# Fitting a minibinder to a winged helix-turn-helix regulator

A phenylalanine on one of the target's helices is the landmark of this site, with side chains from several parts of the starting binder gathered around its ring. The target is a bacterial winged helix-turn-helix transcriptional regulator, and the binder is a 69-residue helical miniprotein.

Target sequence: MTKSLVEKVYTYNKALSEPQRIKMMKIICSTEENTICVSDIARILNISQPAATKHLKILCDAGFIKRKRIGSNVFYTEDIATIEDYKKVLEYSFVQGFKPCRFGYDCDNCPYKETCA

Starting binder: PSSFERRFREEVRIMIELLEETGDPQEAMERFRERVTGISPVVEGMFAGAALFFSAKEFRRMPRRMLEQ

The two are predicted to dock like this:
């Protein structure tokens, strides 16, 4: 199901509001596919594996990265389509300046929710 | 304009200033976090994401257009 612009603005930007998650994205985007697992992230950032897993889940749930199991290993890679969608959403957000809704803020029933800008 | 919009415009103005001073989105973002407290997660994410995926020139252009309205 396609997320509304409002949902995307909230979900995407909240996922990137934590500096550790920004660092994780820099690591993941600069490495080859099927190379980076949670232990690598934890080691590079000097955080616990449970903390790294929690952050990686937030990035996965927002769609910025994909989790892939190969054998006994779980790897993370960036999702290019989501990153490109985010760049568009971000540009629209700045251009529109958070203008008020003309349709009653009922986004679930709004016929314009995907182009709300 | 709403109080959120006024605050957002001020935060944008501060970020543009820092981008011009540093020429580096990551440095600008670090200084922004030191200077501005209580920023909403949405706005912080917008600035951090812009700093991550856009050059300093591209980043400055987007919020400058908003301020000109």
């Amino acid at each position: 199901m396609t997320k509304s612009l409002v949902e995307k603005v909230y979900t995407y930007n909240k996922a990137l509001s934590e500096p550790q998650r920004i660092k994780m994205m820099k690591i993941i985007c600069s490495t080859e596919e099927n190379t980076i697992c949670v232990s690598d992230i934890a080691r590079i950032l000097n955080i616990s594996q449970p903390a790294a897993t929690k952050h990686l889940k937030i990035l996965c749930d927002a769609g910025f990265i994909k989790r892939k199991r190969i054998g006994s290993n779980v790897f993370y890679t960036e999702d290019i389509a989501t990153i490109e969608d985010y760049k568009k959403v971000l540009e629209y957000s700045f251009v529109q300046g958070f203008k008020p809704c003309r349709f009653g803020y009922d986004c679930d029933n709004c016929p314009y929710k995907e182009t709300c800008a | 304009p709403s109080s959120f919009e006024r605050r957002f415009r001020e935060e944008v103005r501060i970020m543009i200033e820092l981008l011009e001073e540093t020429g580096d989105p990551q440095e600008a973002m670090e200084r922004f976090r030191e200077r501005v407290t209580g920023i909403s997660p949405v706005v912080e994410g917008m600035f951090a994401g812009a700093a991550l995926f856009f050059s300093a020139k591209e980043f400055r252009r987007m919020p400058r257009r908003m301020l000109e309205q």

That phenylalanine is the target's F94. Binder helices 1 and 4 approach it, while helix 3 runs across the site from F94 to the target's I22, M25 and K26.

Every structure here is predicted, and every verdict on binding is computed from those structures rather than measured. Each candidate adds substitutions to the running best, initially the starting binder, and is compared with it.

## 1. P41E

Q: What happens when P41E puts a glutamate in binder helix 3?

A: Predicted affinity is much lower. The original proline only grazes the target's N13, K14 and S17, and the variant cannot be placed with confidence. Glutamate might seem a natural partner for K14, and these light contacts do not explain so large a loss.

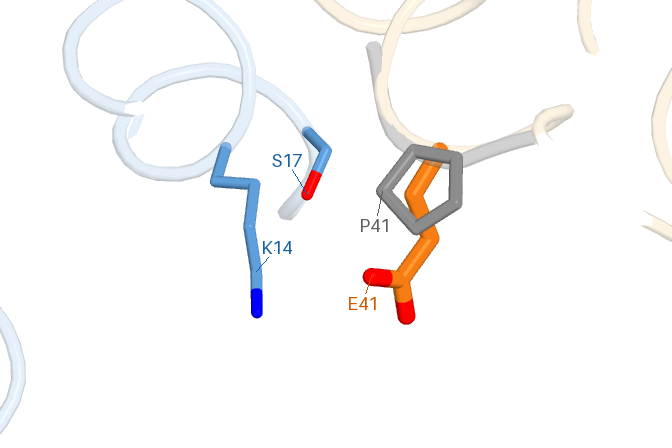
P41E near target K14 and S17, with the old side chain gray, the new one orange and target residues blue. These views use one predicted model apiece and draw its polar contacts as dashes; the text follows the consensus of the predictions, so the two can differ.

## 2. A50M/M62Y

Q: How does the binder fare with larger side chains in helices 3 and 4, through A50M/M62Y?

A: Predicted affinity falls. Binder A50 lightly touches the target's Y86 and L90, while M62 rests against E91 and F94. No reliable complex emerges for the variant. Either the added bulk at 50 or the stiffer ring at 62 could spoil the fit.

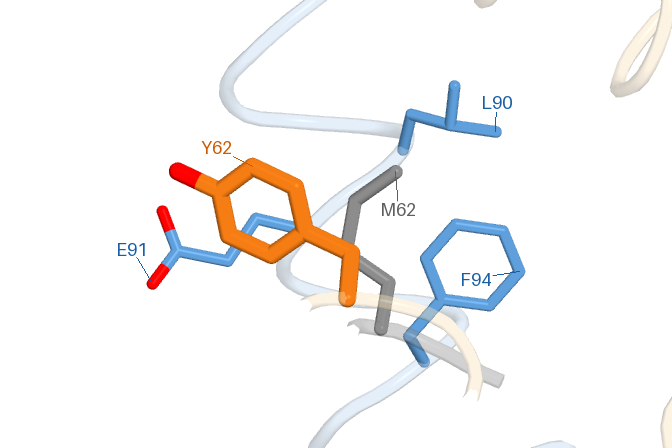
M62Y with target L90, E91 and F94.

## 3. M46H/L52Y

Q: What do two polar rings, M46H/L52Y, do in helix 3?

A: The calculation strongly disfavors them. Binder M46 nestles among the target's N13, L90, S93, F94 and F98, and its backbone hydrogen-bonds to N13. L52 covers I22, M25 and K26. The new pose is uncertain, but both patches offer plenty of nonpolar surface, which may suit the original flexible, greasy side chains better.

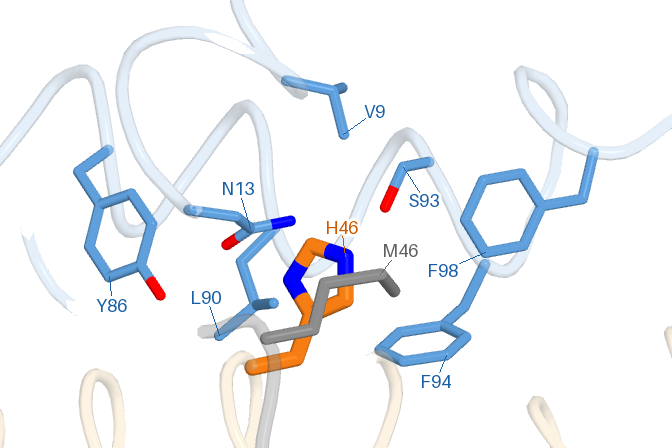
M46H among target N13, L90, S93, F94 and F98.

## 4. M66S

Q: What does shortening a helix 4 side chain with M66S do?

A: Predicted affinity is lower. Binder M66 lies against the target's F94, a familiar pairing of methionine with an aromatic ring. The serine variant has no dependable pose, though a short, polar side chain would presumably leave part of that ring uncovered.

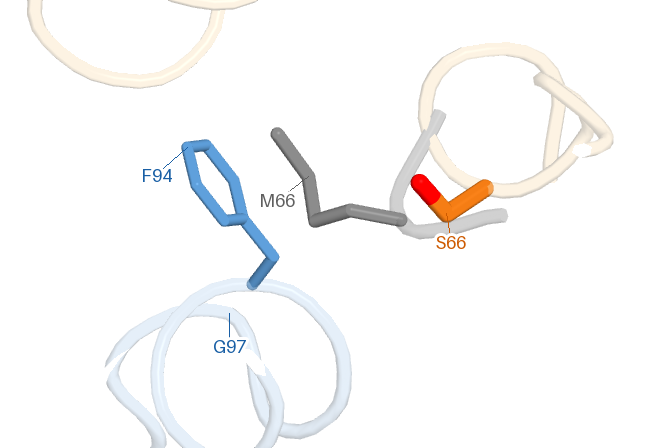
M66S near target F94 and G97, with the variant laid onto the earlier design's pose.

## 5. F8M/Q26W/V42Y

Q: How does F8M/Q26W/V42Y, spread over helices 1, 2 and 3, turn out?

A: Predicted affinity drops sharply. Binder F8 meets the target's F94 and F98. Q26 merely brushes target K26, as V42 does V9, Y10 and N13. The variant's position is unresolved. Losing an aromatic contact could be responsible, as could crowding from either new ring.

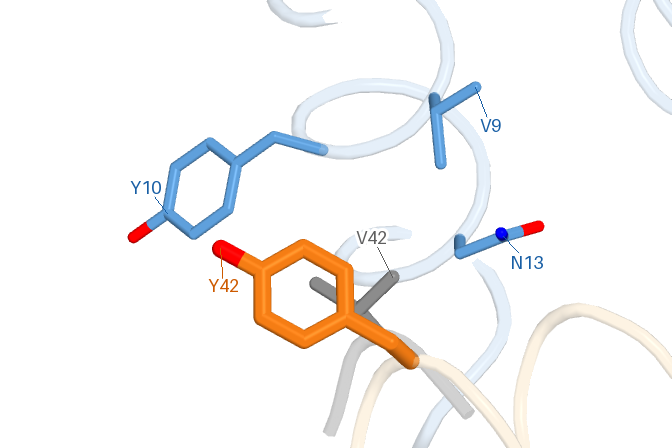
V42Y beside target V9, Y10 and N13.

## 6. M46L/M62A

Q: What comes of replacing methionines in helices 3 and 4 with M46L/M62A?

A: The pair is disfavored by the calculation, and no trustworthy pose results. Both binder methionines contact the target's F94. Leucine keeps position 46 hydrophobic but is branched and shorter, while alanine gives up most of the reach toward E91 and F94. Shape may matter as well as greasiness, although the two effects cannot be separated.

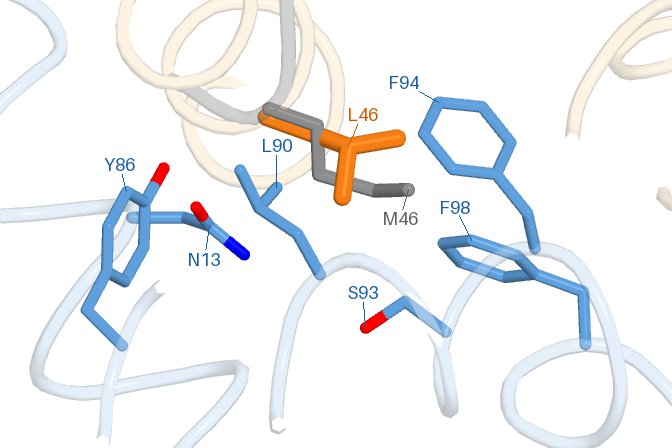
M46L with target N13, Y86, L90, S93, F94 and F98.

## 7. V12W/V42G/G49W

Q: What follows when V12W/V42G/G49W redistributes bulk in helices 1 and 3?

A: Predicted affinity is far lower. Binder V12 has no regular target partner, V42 skims V9, Y10 and N13, and G49 sits just within reach of L16, Y86 and L90. The variant finds no clear placement. A glycine facing the target may leave no room for tryptophan, and a new glycine at 42 could also loosen the helix.

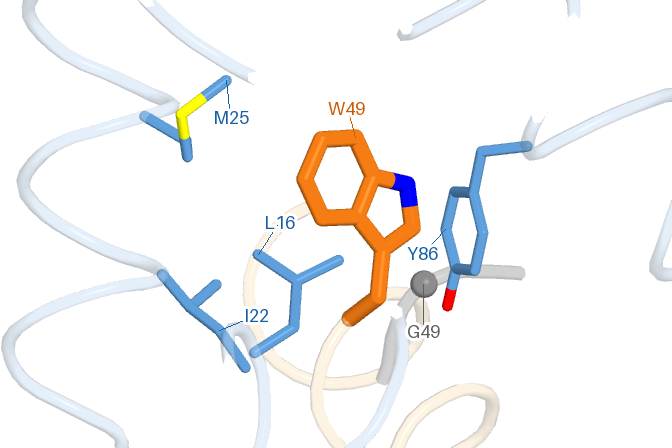
G49W near target L16, I22, M25 and Y86.

## 8. F8Y/F54I

Q: How does the calculation treat F8Y/F54I, in helix 1 and the loop after helix 3?

A: It disfavors the pair heavily. Binder F8 leans on the target's F94 and F98, and F54 on K87 and L90. The variant's arrangement is unclear. Tyrosine brings a hydroxyl to an oily patch and isoleucine removes a broad, flat face, so either might be costly.

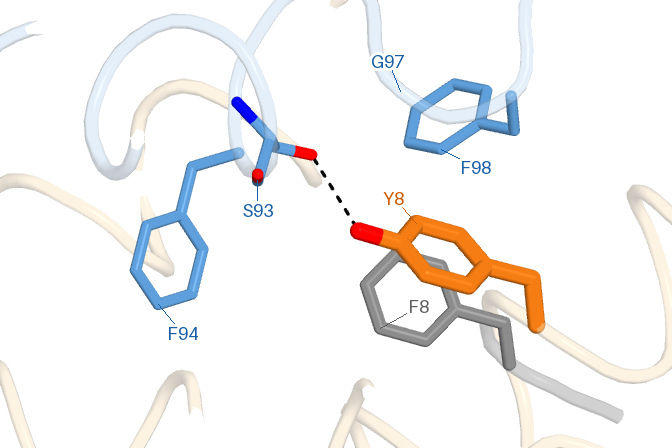
F8Y with target S93, F94, G97 and F98.

## 9. M66N

Q: What about an amide in helix 4, with M66N?

A: Predicted affinity falls. The methionine's contact with target F94 gives way to a complex that cannot be modelled reliably. Serine and asparagine have now each been tried alone, and together they suggest that this position prefers a longer, nonpolar side chain.

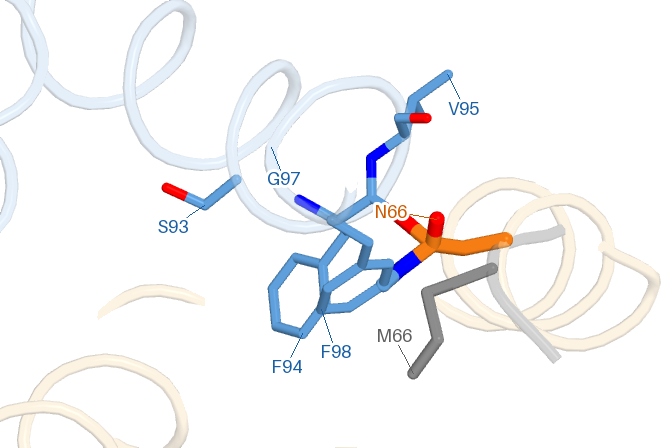
M66N near target F94, V95 and F98.

## 10. P41S

Q: How does a small polar residue in helix 3, P41S, compare?

A: Predicted affinity is lower, though the loss is smaller than with P41E. The proline's glancing contacts with target N13, K14 and S17 offer little explanation, and the serine variant's pose is doubtful. The starting binder remains the running best.

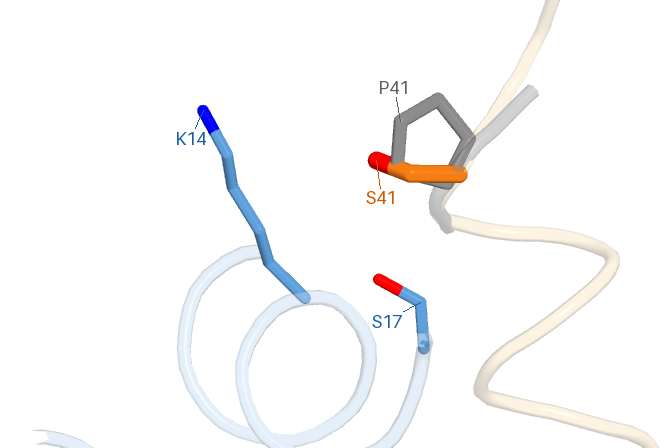
P41S beside target K14 and S17.

## 11. E11L/S40D

Q: What is the effect of E11L/S40D, in helix 1 and the loop before helix 3?

A: Predicted affinity rises. Neither position holds a lasting contact with the target, before or after. Elsewhere, binder R65 gains a contact with target V95, and binder E44 loses one with S17. The benefit is probably indirect: leucine may firm up the fold, or aspartate may cap the start of helix 3. Both substitutions are carried forward in the new running best.

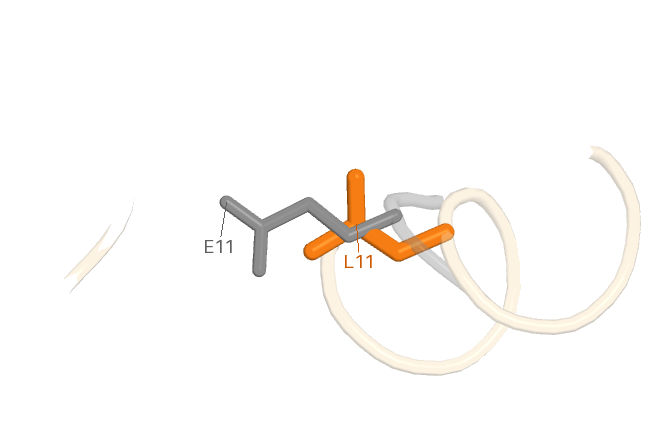
E11L, with no target residue close enough to be drawn.

## 12. M46L/R61K

Q: How does the new running best respond to M46L/R61K, in helices 3 and 4?

A: Predicted affinity falls steeply, and the pose becomes uncertain. Binder R61 has no consistent target contact, and lysine preserves its charge. M46 is enclosed by the target's N13, L90, S93, F94 and F98. That makes leucine's fit the likelier problem, though it has not been tested alone.

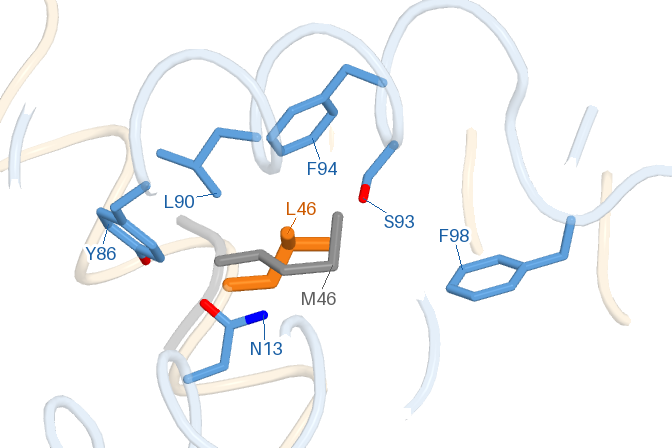
M46L amid target N13, L90, S93, F94 and F98.

## 13. F59M

Q: What happens when F59M swaps a ring for a flexible chain in helix 4?

A: The calculation strongly disfavors it. Binder F59 makes only slight contact with the target's F94, too little to explain the result, and the variant has no settled placement. Perhaps an aromatic ring here supports the binder's own structure.

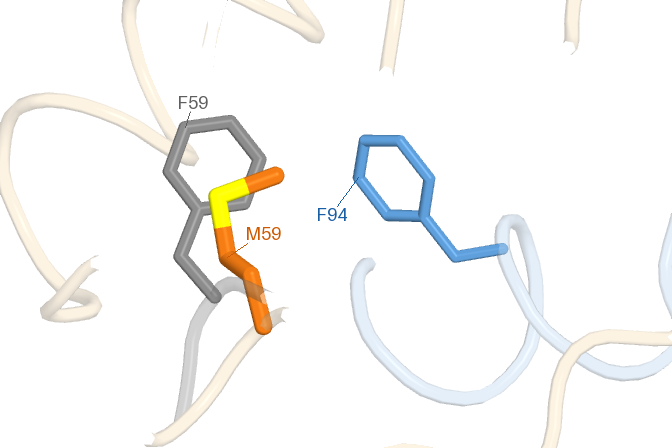
F59M near target F94.

## 14. P41E/M66F/E68S

Q: Where does P41E/M66F/E68S, in helices 3 and 4, leave the design?

A: Predicted affinity is much lower. In the running best, P41 grazes the target's N13 and S17, M66 contacts F94, and E68 has no stable partner on the target. The variant yields no credible pose. Phenylalanine may be too rigid to stand in for methionine, but P41E was costly by itself earlier, so the cause stays open.

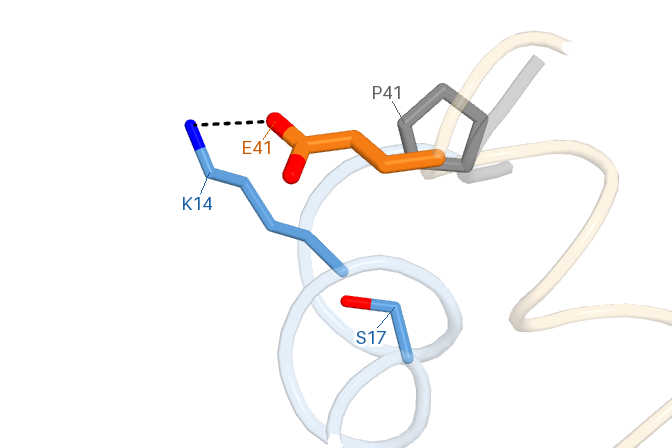
P41E with target K14 and S17.

## 15. M46F/M62V

Q: How do an aromatic and a branched residue, M46F/M62V, fare in helices 3 and 4?

A: Predicted affinity drops a long way, with no convincing complex. Phenylalanine may fit poorly in the space binder M46 fills beside target L90, F94 and F98. Valine is a weak helix former and may fall short of E91 and F94, which M62 reaches. Keeping both positions hydrophobic is apparently not enough.

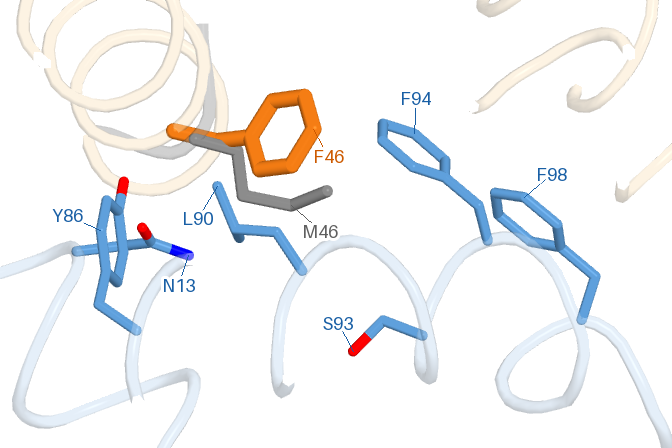
M46F among target N13, Y86, L90, S93, F94 and F98.

## 16. F4W/F8I/R61W

Q: What does F4W/F8I/R61W do to helices 1 and 4?

A: It is heavily disfavored by the calculation. Binder F4 touches the target's F98, F8 touches both F94 and F98, and R61 makes no regular contact. The variant's pose is unreliable. Reshaping both helix 1 phenylalanines plausibly disturbs this aromatic cluster, although R61W may contribute too.

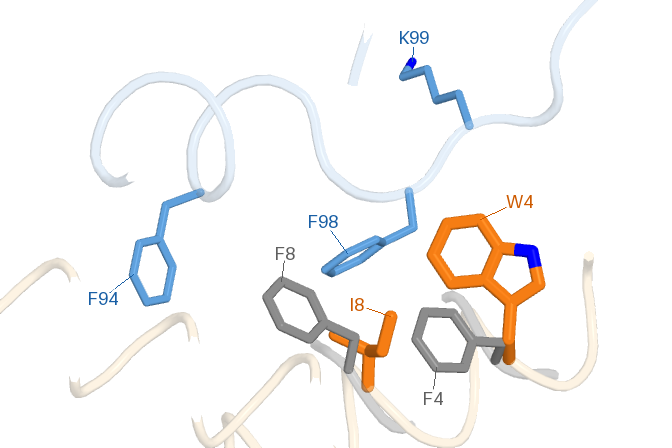
F8I and F4W near target F94, F98 and K99, with the variant laid onto the earlier design's pose.

## 17. G45T/F53Q/F54Y

Q: What results from adding polar groups to helix 3 and the following loop with G45T/F53Q/F54Y?

A: Predicted affinity is far lower. The backbone of binder G45 hydrogen-bonds to the target's Y86. F53 lies against M25, I83, Y86 and K87, and F54 against K87 and L90. The variant cannot be positioned securely. Threonine could obstruct the close backbone approach, while glutamine and tyrosine may be too polar for this surface.

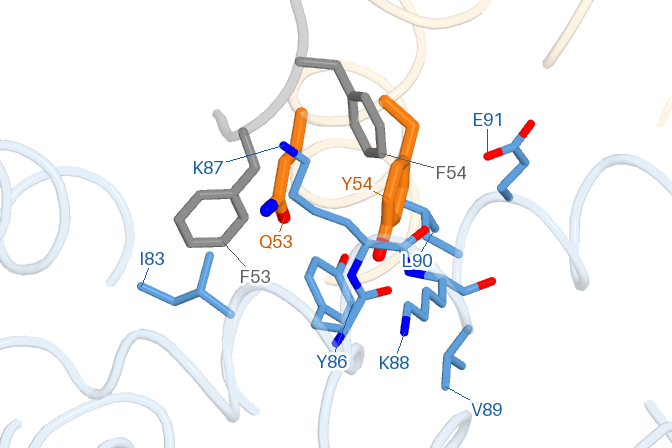
F53Q and F54Y near target I83, Y86, K87 and L90, with the variant laid onto the earlier design's pose.

## 18. P63L

Q: How does the single helix 4 substitution P63L turn out?

A: Predicted affinity rises sharply. In the running best, the proline only brushes the target's F94, whereas leucine settles against the ring. Elsewhere, binder E5 gains contact with target F98, Q26 with K26 and P41 with K14, while M46 loses its contact with F98.

Leucine offers more nonpolar reach and restores a backbone NH that proline lacks, so it probably helps both the packing and the helix. P63L joins the running best.

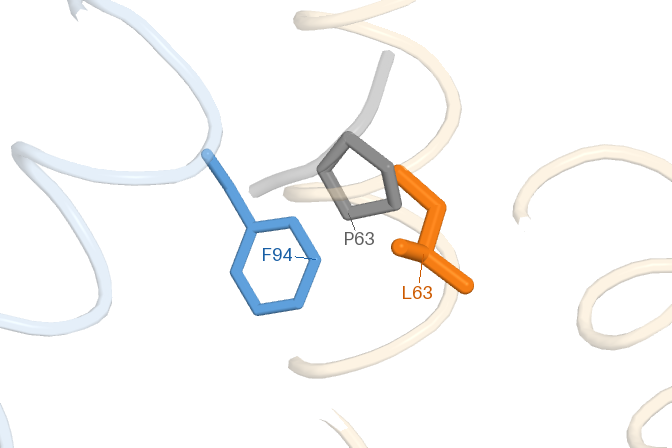
P63L beside target F94.

## 19. P41E/F59Y/R60I

Q: What is the verdict on P41E/F59Y/R60I, in helices 3 and 4?

A: Predicted affinity is higher, and all three are carried forward. Binder E41 keeps the contact with target K14 that proline had. F59, which rests on F94 in the running best, loses that contact as tyrosine, and position 60 has no lasting target contact either way. Elsewhere, binder R65 gains a salt bridge with target E91.

The salt bridge may help, but no single substitution can be credited. P41E, so costly in the starting binder, appears to depend on its context.

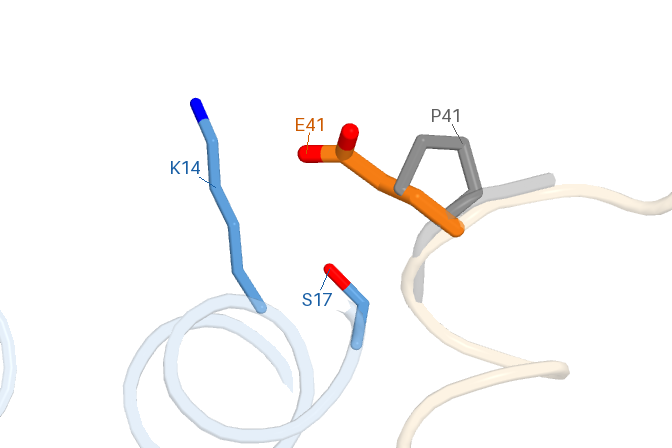
P41E next to target K14 and S17.

## What this target wants

The overall best is candidate 19, carrying E11L/S40D/P41E/F59Y/R60I/P63L. Its predicted affinity is far higher than the starting binder's, and its interface is modelled with confidence.

Final binder: PSSFERRFRELVRIMIELLEETGDPQEAMERFRERVTGIDEVVEGMFAGAALFFSAKEYIRMLRRMLEQ

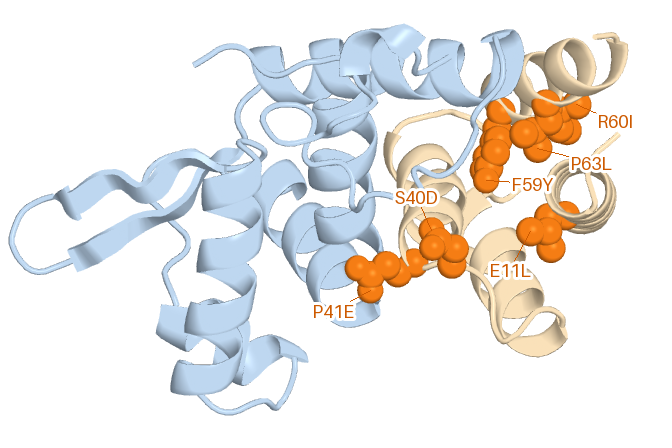
The whole final complex, with the target pale blue, the binder pale orange and side chains that differ from the start as orange spheres.

The predictions favor a nonpolar collar around the target's F94, made of binder F8, M46, F47, M62, L63 and M66. Leucine in place of proline at 63 is the clearest single gain. Position 66 favors methionine over short polar residues. Every candidate replacing F8, M46 or M62 is disfavored, though each also carries other substitutions.

Along helix 3 and its following loop, the favored designs keep glycine at 45 and 49, with backbone hydrogen bonds from G45 to target Y86 and from M46 to N13. Nonpolar L52 covers the target's I22, M25 and K26, while the rings of F53 and F54 cover the patch formed by I83, Y86, K87 and L90. At the edge, binder R65 pairs with target E91, and an aromatic residue seems preferred at 59.

The calculations lean against added bulk where helix 3 approaches the target, polar groups on the hydrophobic face, and the assumption that one greasy side chain can replace another. They also favor looking beyond direct contacts and judging each substitution in the design that will carry it.